# Mutating a nanobody against an HxlR-type helix-turn-helix protein

The target was a protein containing an HxlR-type helix-turn-helix domain, a fold commonly used to bind DNA. The site comprised helical surfaces, neighboring strands and their connecting loops.

Target sequence: MDQHRSGCPINLTLEVLGDRWSLIVIRDVMFGNRRHFRELLGQSEEGIASNILSTRLKRLVAEGLLFKSPDPSHAQKSIYSLSEPAIELVPLLVQMGAWGRRHTPVSKELSIRAQLLEEGGPIMWQCFMDELRHIHLGAPKPAKSVLEELQDAYLRVVAEEAASS

Starting nanobody sequence: QVQLQESGGGLVQAGGSLRLSCAASGTISDIPQMGWYRQAPGKERELVAGISSKGMINYADSVKGRFTISRDNAKNTVYLQMNSLKPEDTAVYYCAVTEDSEDDEEGLFSYWGQGTQVTVSS

Predicted complex (target, then binder):
Amino acid sequence: MDQHRSGCPINLTLEVLGDRWSLIVIRDVMFGNRRHFRELLGQSEEGIASNILSTRLKRLVAEGLLFKSPDPSHAQKSIYSLSEPAIELVPLLVQMGAWGRRHTPVSKELSIRAQLLEEGGPIMWQCFMDELRHIHLGAPKPAKSVLEELQDAYLRVVAEEAASS
Amino acid sequence: QVQLQESGGGLVQAGGSLRLSCAASGTISDIPQMGWYRQAPGKERELVAGISSKGMINYADSVKGRFTISRDNAKNTVYLQMNSLKPEDTAVYYCAVTEDSEDDEEGLFSYWGQGTQVTVSS
């Protein structure tokens, strides 16, 4: 029988996600479309070590937040996919970013996507979750891409920052 | 090395039901995930359903509400109950397993079974 510190939903969530890396890995799959071990390792903005990444992926797979399968497009590779419970983390990650934007010294270029998601509200979050369901669960492709909108905004800020230096 | 033994495929009329099962044997490691994928002619292999060792379940959008995945951890066996079958469910269905591996940097290793044909006639 698994022993939990308490039955509080916040505690139970932290027992799954409450380390420094688990939500970062989910973020990188979700926003960065990094679906292979080498991408998650090599493109980590926070510099995750390989042993930490391995340990976190094993836990996320055992918890059912990520599913790993052989990659049908690359016979020698495996691919990670978000599960429906992981896709449902979109509102949590948006609100975490919103809190960070108000209370921590964020960078302009890395905070613009969090700003757009906060301002877009539940309608935008639903569209984003539908896009993730298309990518990871085979749902119909939505008419517009939230990921593309977020990337375009990021690139505009990067260009503005370069021009004003 | 994991060995996968699949059963339950076949021919069924639209609206009917089938139950697939897959037993994993030959491992002493934990099996954090089991599931089912399918491949129709001319299409890529796609998720049908997955279940973690802790009971978290994930379904492809197209089967949600019609298929039920379950797992017997004591027998290392995964089941797929397929109800309200449609002709578009026709495919080869593959059992999939992900287990711990000590021999690579990533530490997870995924296998497919040989597949079983499911054919749904109209």

Residues are numbered sequentially along each chain, not by an antibody scheme. All structures and binding changes were computed by a predictive model, not measured.

All three of the binder's complementarity-determining regions (CDRs) met the site. CDR1 lay against target Val61, Ala62 and the strand from Leu66 to Lys68. CDR2 reached target Ala62 to Gly64 and Ser83 to Pro85, while CDR3 spanned target Phe37, the helix around Lys58, and Lys68 to Pro70. The starting nanobody served as the first running best.

## p.Asn58Val

With p.Asn58Val, the binder was predicted to hold the target less tightly. In CDR2, Asn58 had rested against target Phe67 and Ser83 and hydrogen-bonded to the Glu84 backbone. Valine touched target Phe67 and Leu137, but its side chain cannot form hydrogen bonds, which may explain the loss. Binder Gln33 also lost its bond to the target Val61 backbone.

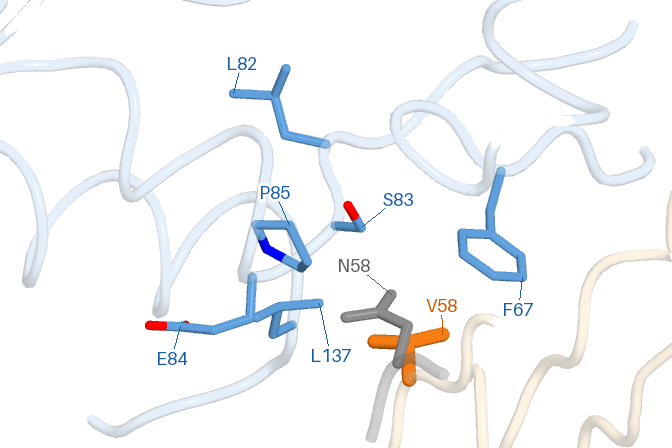
The p.Asn58Val site, with the old side chain in gray, the new one in orange, and target residues including Phe67, Ser83, Glu84 and Leu137 in blue. Here and below, any dashes link polar atoms that lie close in one sampled model; the text follows the consensus of the predictions, so the two can differ.

## p.Gly107Gln

The mutation p.Gly107Gln was computed to be strongly unfavorable for binding. Gly107 in CDR3 had only grazed target Ser54 and Lys58, yet the mutant could not be placed reliably on the target. Such light contacts did not explain the result, but the loop may need glycine's small size or unusual backbone freedom.

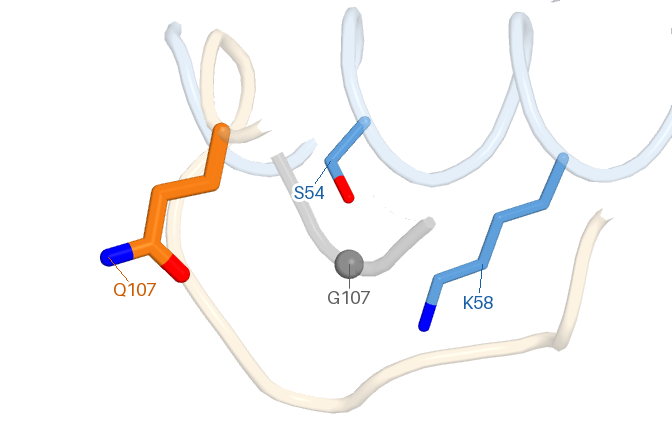
The p.Gly107Gln mutant laid onto the earlier pose, beside target Ser54 and Lys58.

## p.Gln33Lys, p.Glu105Asp and p.Tyr111Arg

Compared with the running best, the binder carrying p.Gln33Lys, p.Glu105Asp and p.Tyr111Arg showed a large loss of predicted affinity. Gln33 in CDR1 had hydrogen-bonded to the target backbone at Val61, Leu66 and Lys68. In CDR3, Glu105 had engaged target Phe37, Ser50 and Ser54, while Tyr111 had brushed target Pro70. No dependable complex emerged, and this mutant could not separate the three effects.

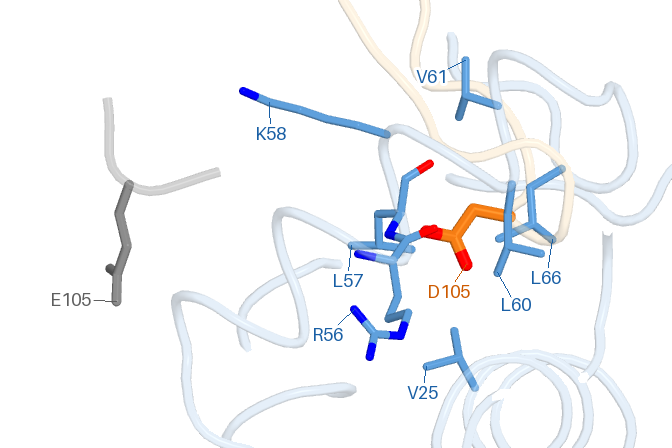
The p.Glu105Asp mutation superimposed on the earlier pose, with target residues including Arg56, Leu57, Lys58 and Val61.

## p.Ser110Pro

The modelled outcome of p.Ser110Pro was a large loss of binding. Ser110 in CDR3 had lain against target Ser69 and Pro70, whereas proline only skimmed target Ser78. Binder Gln33 lost its bonds to target Val61 and Leu66, and binder Glu105 left target Phe37. Proline's ring restricts the backbone, so it may have distorted the loop and shifted the wider interface.

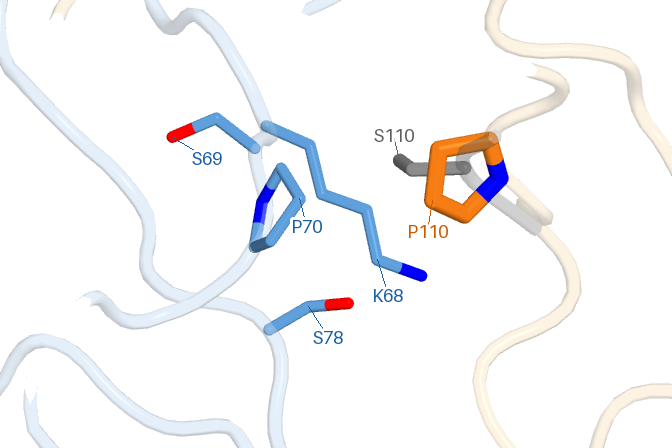
The p.Ser110Pro site, with target Lys68, Ser69, Pro70 and Ser78.

## p.Ser52Ile, p.Gly107Ala and p.Leu108Tyr

After p.Ser52Ile, p.Gly107Ala and p.Leu108Tyr, predicted affinity was much lower. Ser52 in CDR2 had hydrogen-bonded to the target Ala62 backbone, and Leu108 in CDR3 had nestled among target Leu57, Lys58, Val61 and Lys68. All three mutations added bulk, making crowding plausible, but the mutant's position was too uncertain to confirm this.

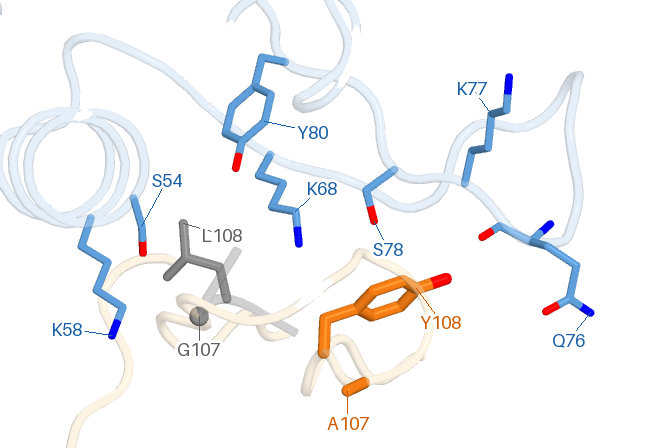
The p.Leu108Tyr and p.Gly107Ala mutations overlaid on the earlier pose, with target residues including Ser54, Lys58, Lys68 and Tyr80.

## p.Ile57Thr, p.Ser110Tyr and p.Tyr111Arg

According to the structural model, p.Ile57Thr, p.Ser110Tyr and p.Tyr111Arg together decreased binding. Binder position 57 stayed in faint contact with target Pro85, Tyr110 added target Lys68 to serine's contacts, and Arg111 found no stable partner.

In the binder's framework, Glu44 reached target Pro72, and Lys64 formed a salt bridge with target Glu84 but also approached the like-charged target Arg133. Meanwhile, binder Pro32 lost contact with target Val61, and binder Gln33 and Thr98 lost bonds to the target backbone. These costs may have outweighed the gains.

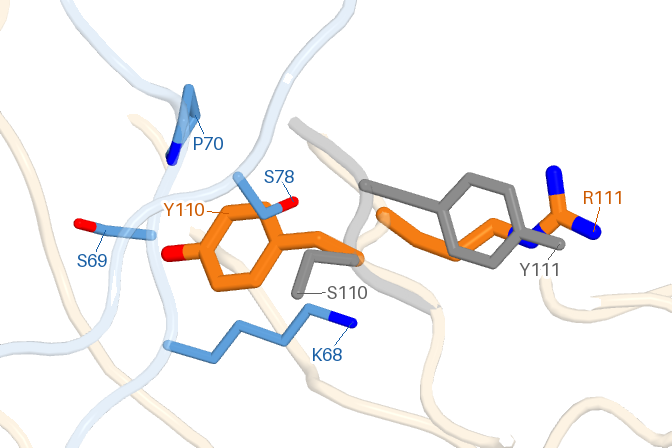
The p.Ser110Tyr and p.Tyr111Arg sites, with target Lys68, Ser69, Pro70 and Ser78.

## p.Ser53Ala, p.Thr98Asn and p.Ser110Asp

With p.Ser53Ala, p.Thr98Asn and p.Ser110Asp, the nanobody was expected to bind far more weakly. Binder Ser53 had scarcely met target Ala62, but Thr98 in CDR3 had hydrogen-bonded to the target Lys68 backbone, and binder Ser110 had lain along the same strand. Disturbing both strand contacts may have mattered, though the mutant gave no trustworthy arrangement to inspect.

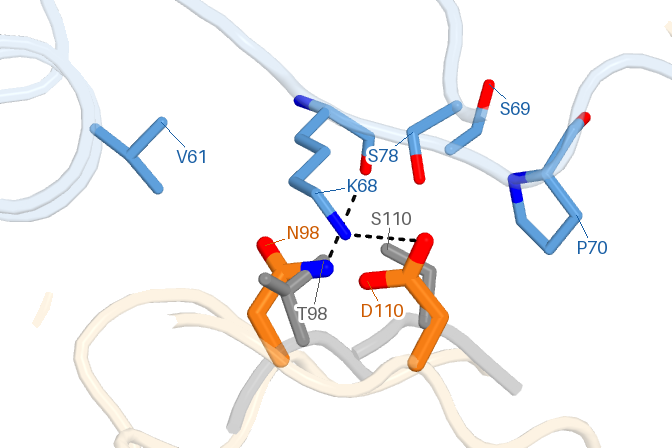
The p.Ser110Asp and p.Thr98Asn sites, with target residues including Val61, Lys68, Ser69 and Pro70.

## p.Gly107Arg

The prediction for p.Gly107Arg was strongly unfavorable. Binder Gly107 had sat near target Ser54 and Lys58, and the mutant had no convincing placement. Repulsion between arginine and that lysine was conceivable, but neutral glutamine had also fared badly, pointing instead to the loss of glycine itself.

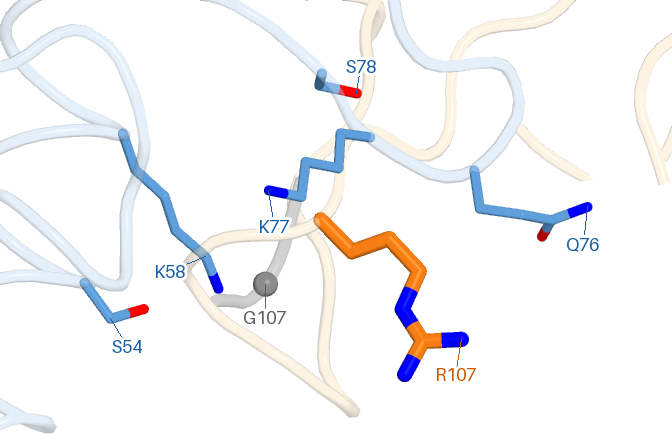
The p.Gly107Arg mutant laid onto the earlier pose, with target Ser54, Lys58 and Gln76 to Ser78.

## p.Gln33Glu, p.Glu106Asp and p.Leu108Met

Relative to the running best, the binder carrying p.Gln33Glu, p.Glu106Asp and p.Leu108Met showed a steep drop in computed affinity. Glu106 in CDR3 had formed a salt bridge with target Lys68 and a hydrogen bond with target Tyr80, and binder Leu108 had filled the patch around target Val61. At binder position 33, glutamate lacked the amide with which glutamine donates hydrogen bonds to backbone carbonyls. That was one possible cause, but the new contacts were uncertain and no mutation was isolated.

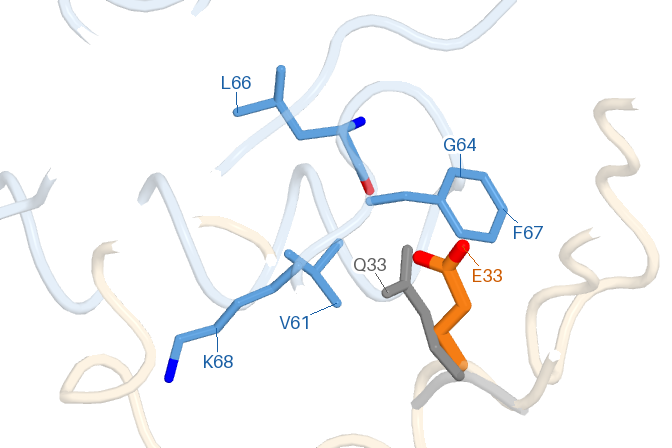
The p.Gln33Glu mutation superimposed on the earlier pose, with target Val61, Gly64 and Leu66 to Lys68.

## p.Leu108Gly

The predicted result of p.Leu108Gly was a large loss of binding. Binder Leu108 had touched target Leu57, Lys58, Val61 and Lys68, while glycine kept no lasting contact. Binder Pro32 also came away from target Val61, and binder Glu105 from target Ser50. Leucine suits both hydrophobic residues and the hydrocarbon stems of lysines, so it probably anchored CDR3 here.

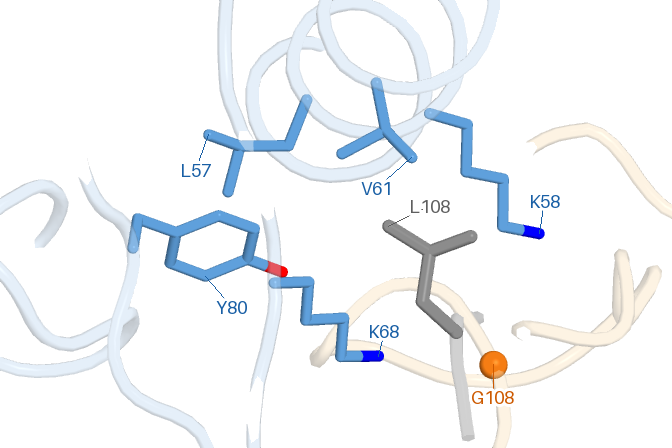
The p.Leu108Gly site, with target Leu57, Lys58, Val61, Lys68 and Tyr80.

## p.Ser52Glu

After p.Ser52Glu, modelled affinity was far lower. Binder Ser52 had hydrogen-bonded to the target Ala62 backbone, and the mutant could not be positioned with confidence. Glutamate is longer, lacks serine's hydroxyl donor and would bring negative charge near target Glu63, any of which could have hurt. The starting nanobody remained the running best.

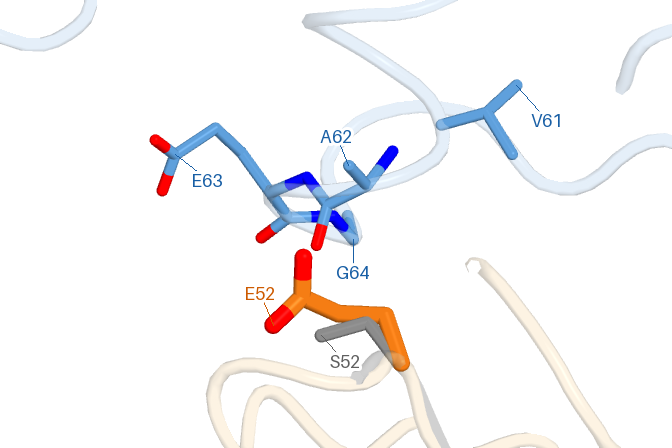
The p.Ser52Glu mutant overlaid on the earlier pose, with target Val61 to Gly64.

## p.Pro32Tyr

According to the model, p.Pro32Tyr increased binding. In CDR1, tyrosine kept proline's contacts with target Val61 and Ala62 and also reached target Lys58. An aromatic ring can lie along a lysine's stem, so broader coverage of the helix was a plausible reason. Binder Lys54 gained a backbone-to-backbone hydrogen bond with target Ala62, while binder Glu105 lost its bond to target Ser54. This mutant became the running best.

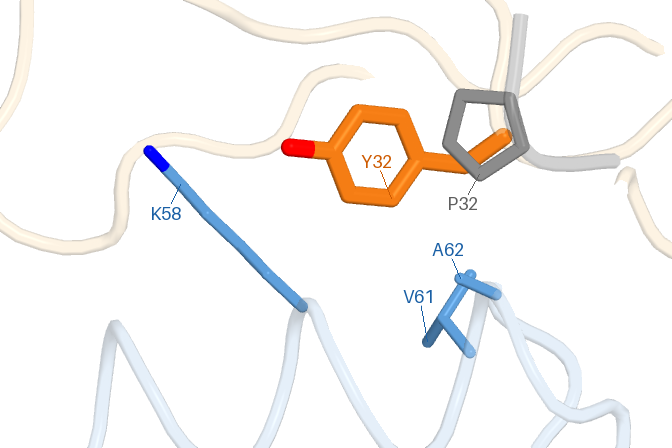
The p.Pro32Tyr site, with target Lys58, Val61 and Ala62.

## p.Gln33Lys

On the new running best, p.Gln33Lys was predicted to be highly unfavorable. Binder Gln33 had rested on target Val61 and Phe67 while bonding to the nearby backbone, and lysine yielded no reliable complex. Here the mutation was isolated from its earlier companions. Glutamine's neutral amide both donates and accepts hydrogen bonds, a pairing that lysine cannot offer and this backbone probably needed.

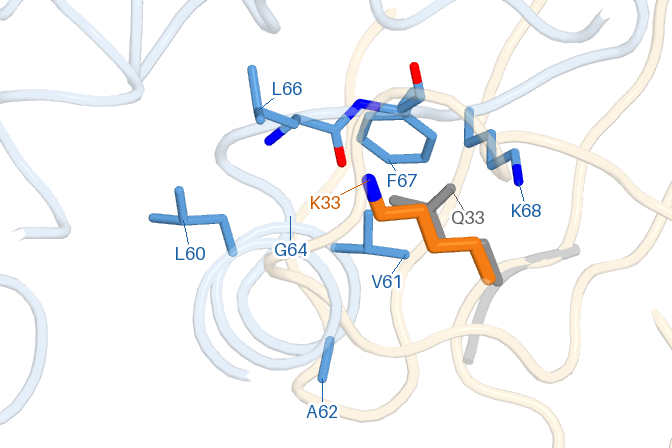
The p.Gln33Lys mutant laid onto the earlier pose, with target residues including Val61, Leu66, Phe67 and Lys68.

## p.Ser110Asn

With p.Ser110Asn, the nanobody was expected to bind much as before. In the running best, Ser110 touched target Lys68, Ser69 and Pro70 and hydrogen-bonded to the Lys68 backbone. Asparagine kept only the interactions with target Lys68. Binder Thr98 lost its bond to that backbone, but framework Tyr37 gained one and met target Pro70, and framework Glu44 reached target Pro72. The changes seemed to balance, and serine was retained.

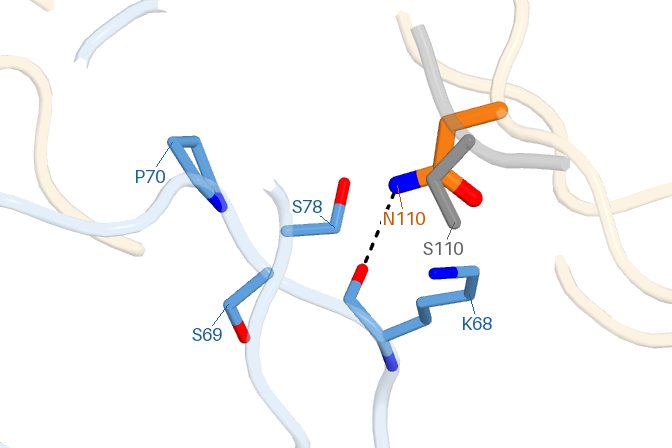
The p.Ser110Asn site, with target Lys68, Ser69, Pro70 and Ser78.

## p.Tyr32Ile, p.Ser110Gly and p.Tyr111Phe

Against the running best, the binder carrying p.Tyr32Ile, p.Ser110Gly and p.Tyr111Phe lost predicted affinity. Binder Ile32 kept target Val61 and Ala62 but missed Lys58, Gly110 only brushed target Lys68, and Phe111 had no consistent partner. Binder Thr98 also lost its bond to the target backbone. New packing by binder Glu44 and Asp100, against target Pro72 and Lys58 respectively, apparently did not compensate. No single mutation could be blamed.

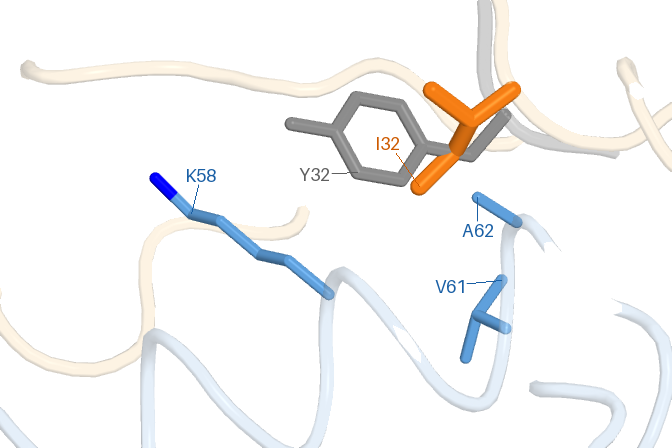
The p.Tyr32Ile site, with target Lys58, Val61 and Ala62.

## p.Met56Val, p.Asp100Glu and p.Glu106Asp

The computed outcome of p.Met56Val, p.Asp100Glu and p.Glu106Asp was a gain in binding. In CDR2, Val56 kept methionine's contact with target Gly64 and traded target Pro85 for Glu63. In CDR3, Glu100 preserved the salt bridge to target Lys58, and the shorter Asp106 still engaged target Phe37, Ser54, Lys68 and Tyr80.

Binder Lys64 gained a salt bridge to target Glu84, while binder Glu105 and Leu108 lost target Ser50 and Leu57, respectively. The added charge pair may have helped, but the contacts did not single out a responsible mutation. All three were carried forward.

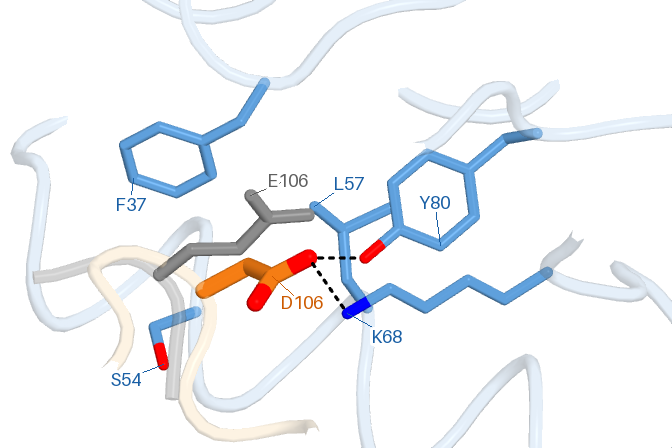
The p.Glu106Asp site, with target Phe37, Ser54, Leu57, Lys68 and Tyr80.

## p.Gly107Met

After p.Gly107Met, predicted affinity was much lower. Binder Gly107 had again made only glancing contact with target Ser54 and Lys58, and the mutant's placement was unresolved. Polar, charged and hydrophobic replacements had now each been costly alone, suggesting a constraint of space or backbone shape.

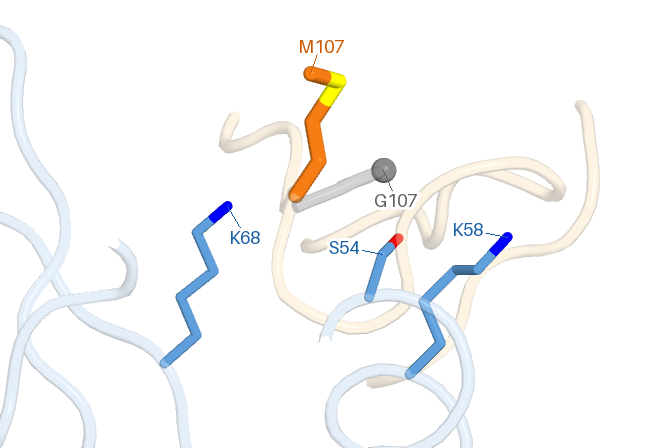
The p.Gly107Met mutant superimposed on the earlier pose, with target Ser54, Lys58 and Lys68.

## The resulting design

The best design overall carried p.Pro32Tyr, p.Met56Val, p.Asp100Glu and p.Glu106Asp. It was predicted to bind better than the starting nanobody, and its interface was modelled with confidence.

Final sequence: QVQLQESGGGLVQAGGSLRLSCAASGTISDIYQMGWYRQAPGKERELVAGISSKGVINYADSVKGRFTISRDNAKNTVYLQMNSLKPEDTAVYYCAVTEESEDDEDGLFSYWGQGTQVTVSS

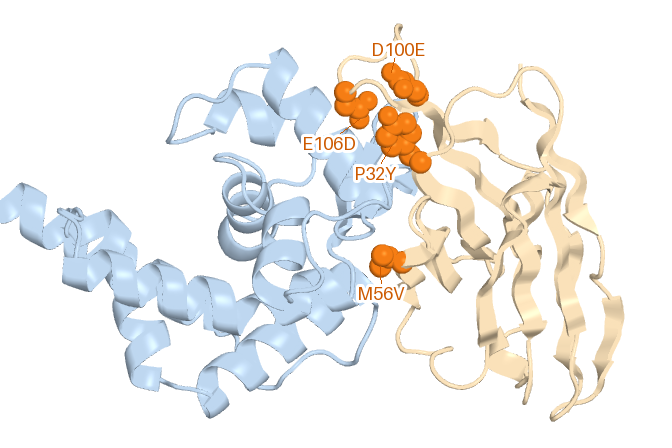
The whole final complex, with the target in pale blue, the binder in pale orange, and side chains that differ from the start as orange spheres.

## What this target wants from a binder

At the center of the interface, the predictions favored covering the target helix around Lys58 and Val61 with an aromatic binder Tyr32 and a hydrophobic Leu108. They also favored neutral polar side chains facing exposed target backbone: binder Gln33 at target Lys68, binder Ser52 at target Ala62, and binder Asn58 at target Glu84.

Around this center, the favored design paired opposite charges. Binder Glu100 and Asp106 met target Lys58 and Lys68, and binder Lys54 and Lys64 met target Glu63 and Glu84, although none of these pairs was tested alone. Binder position 110 accepted either serine or asparagine.

The predictions argued against a charge at binder position 33, glutamate at 52, valine at 58, removal of the side chain at 108 and proline at 110. They consistently favored keeping glycine at 107, even though it made almost no contact with the target.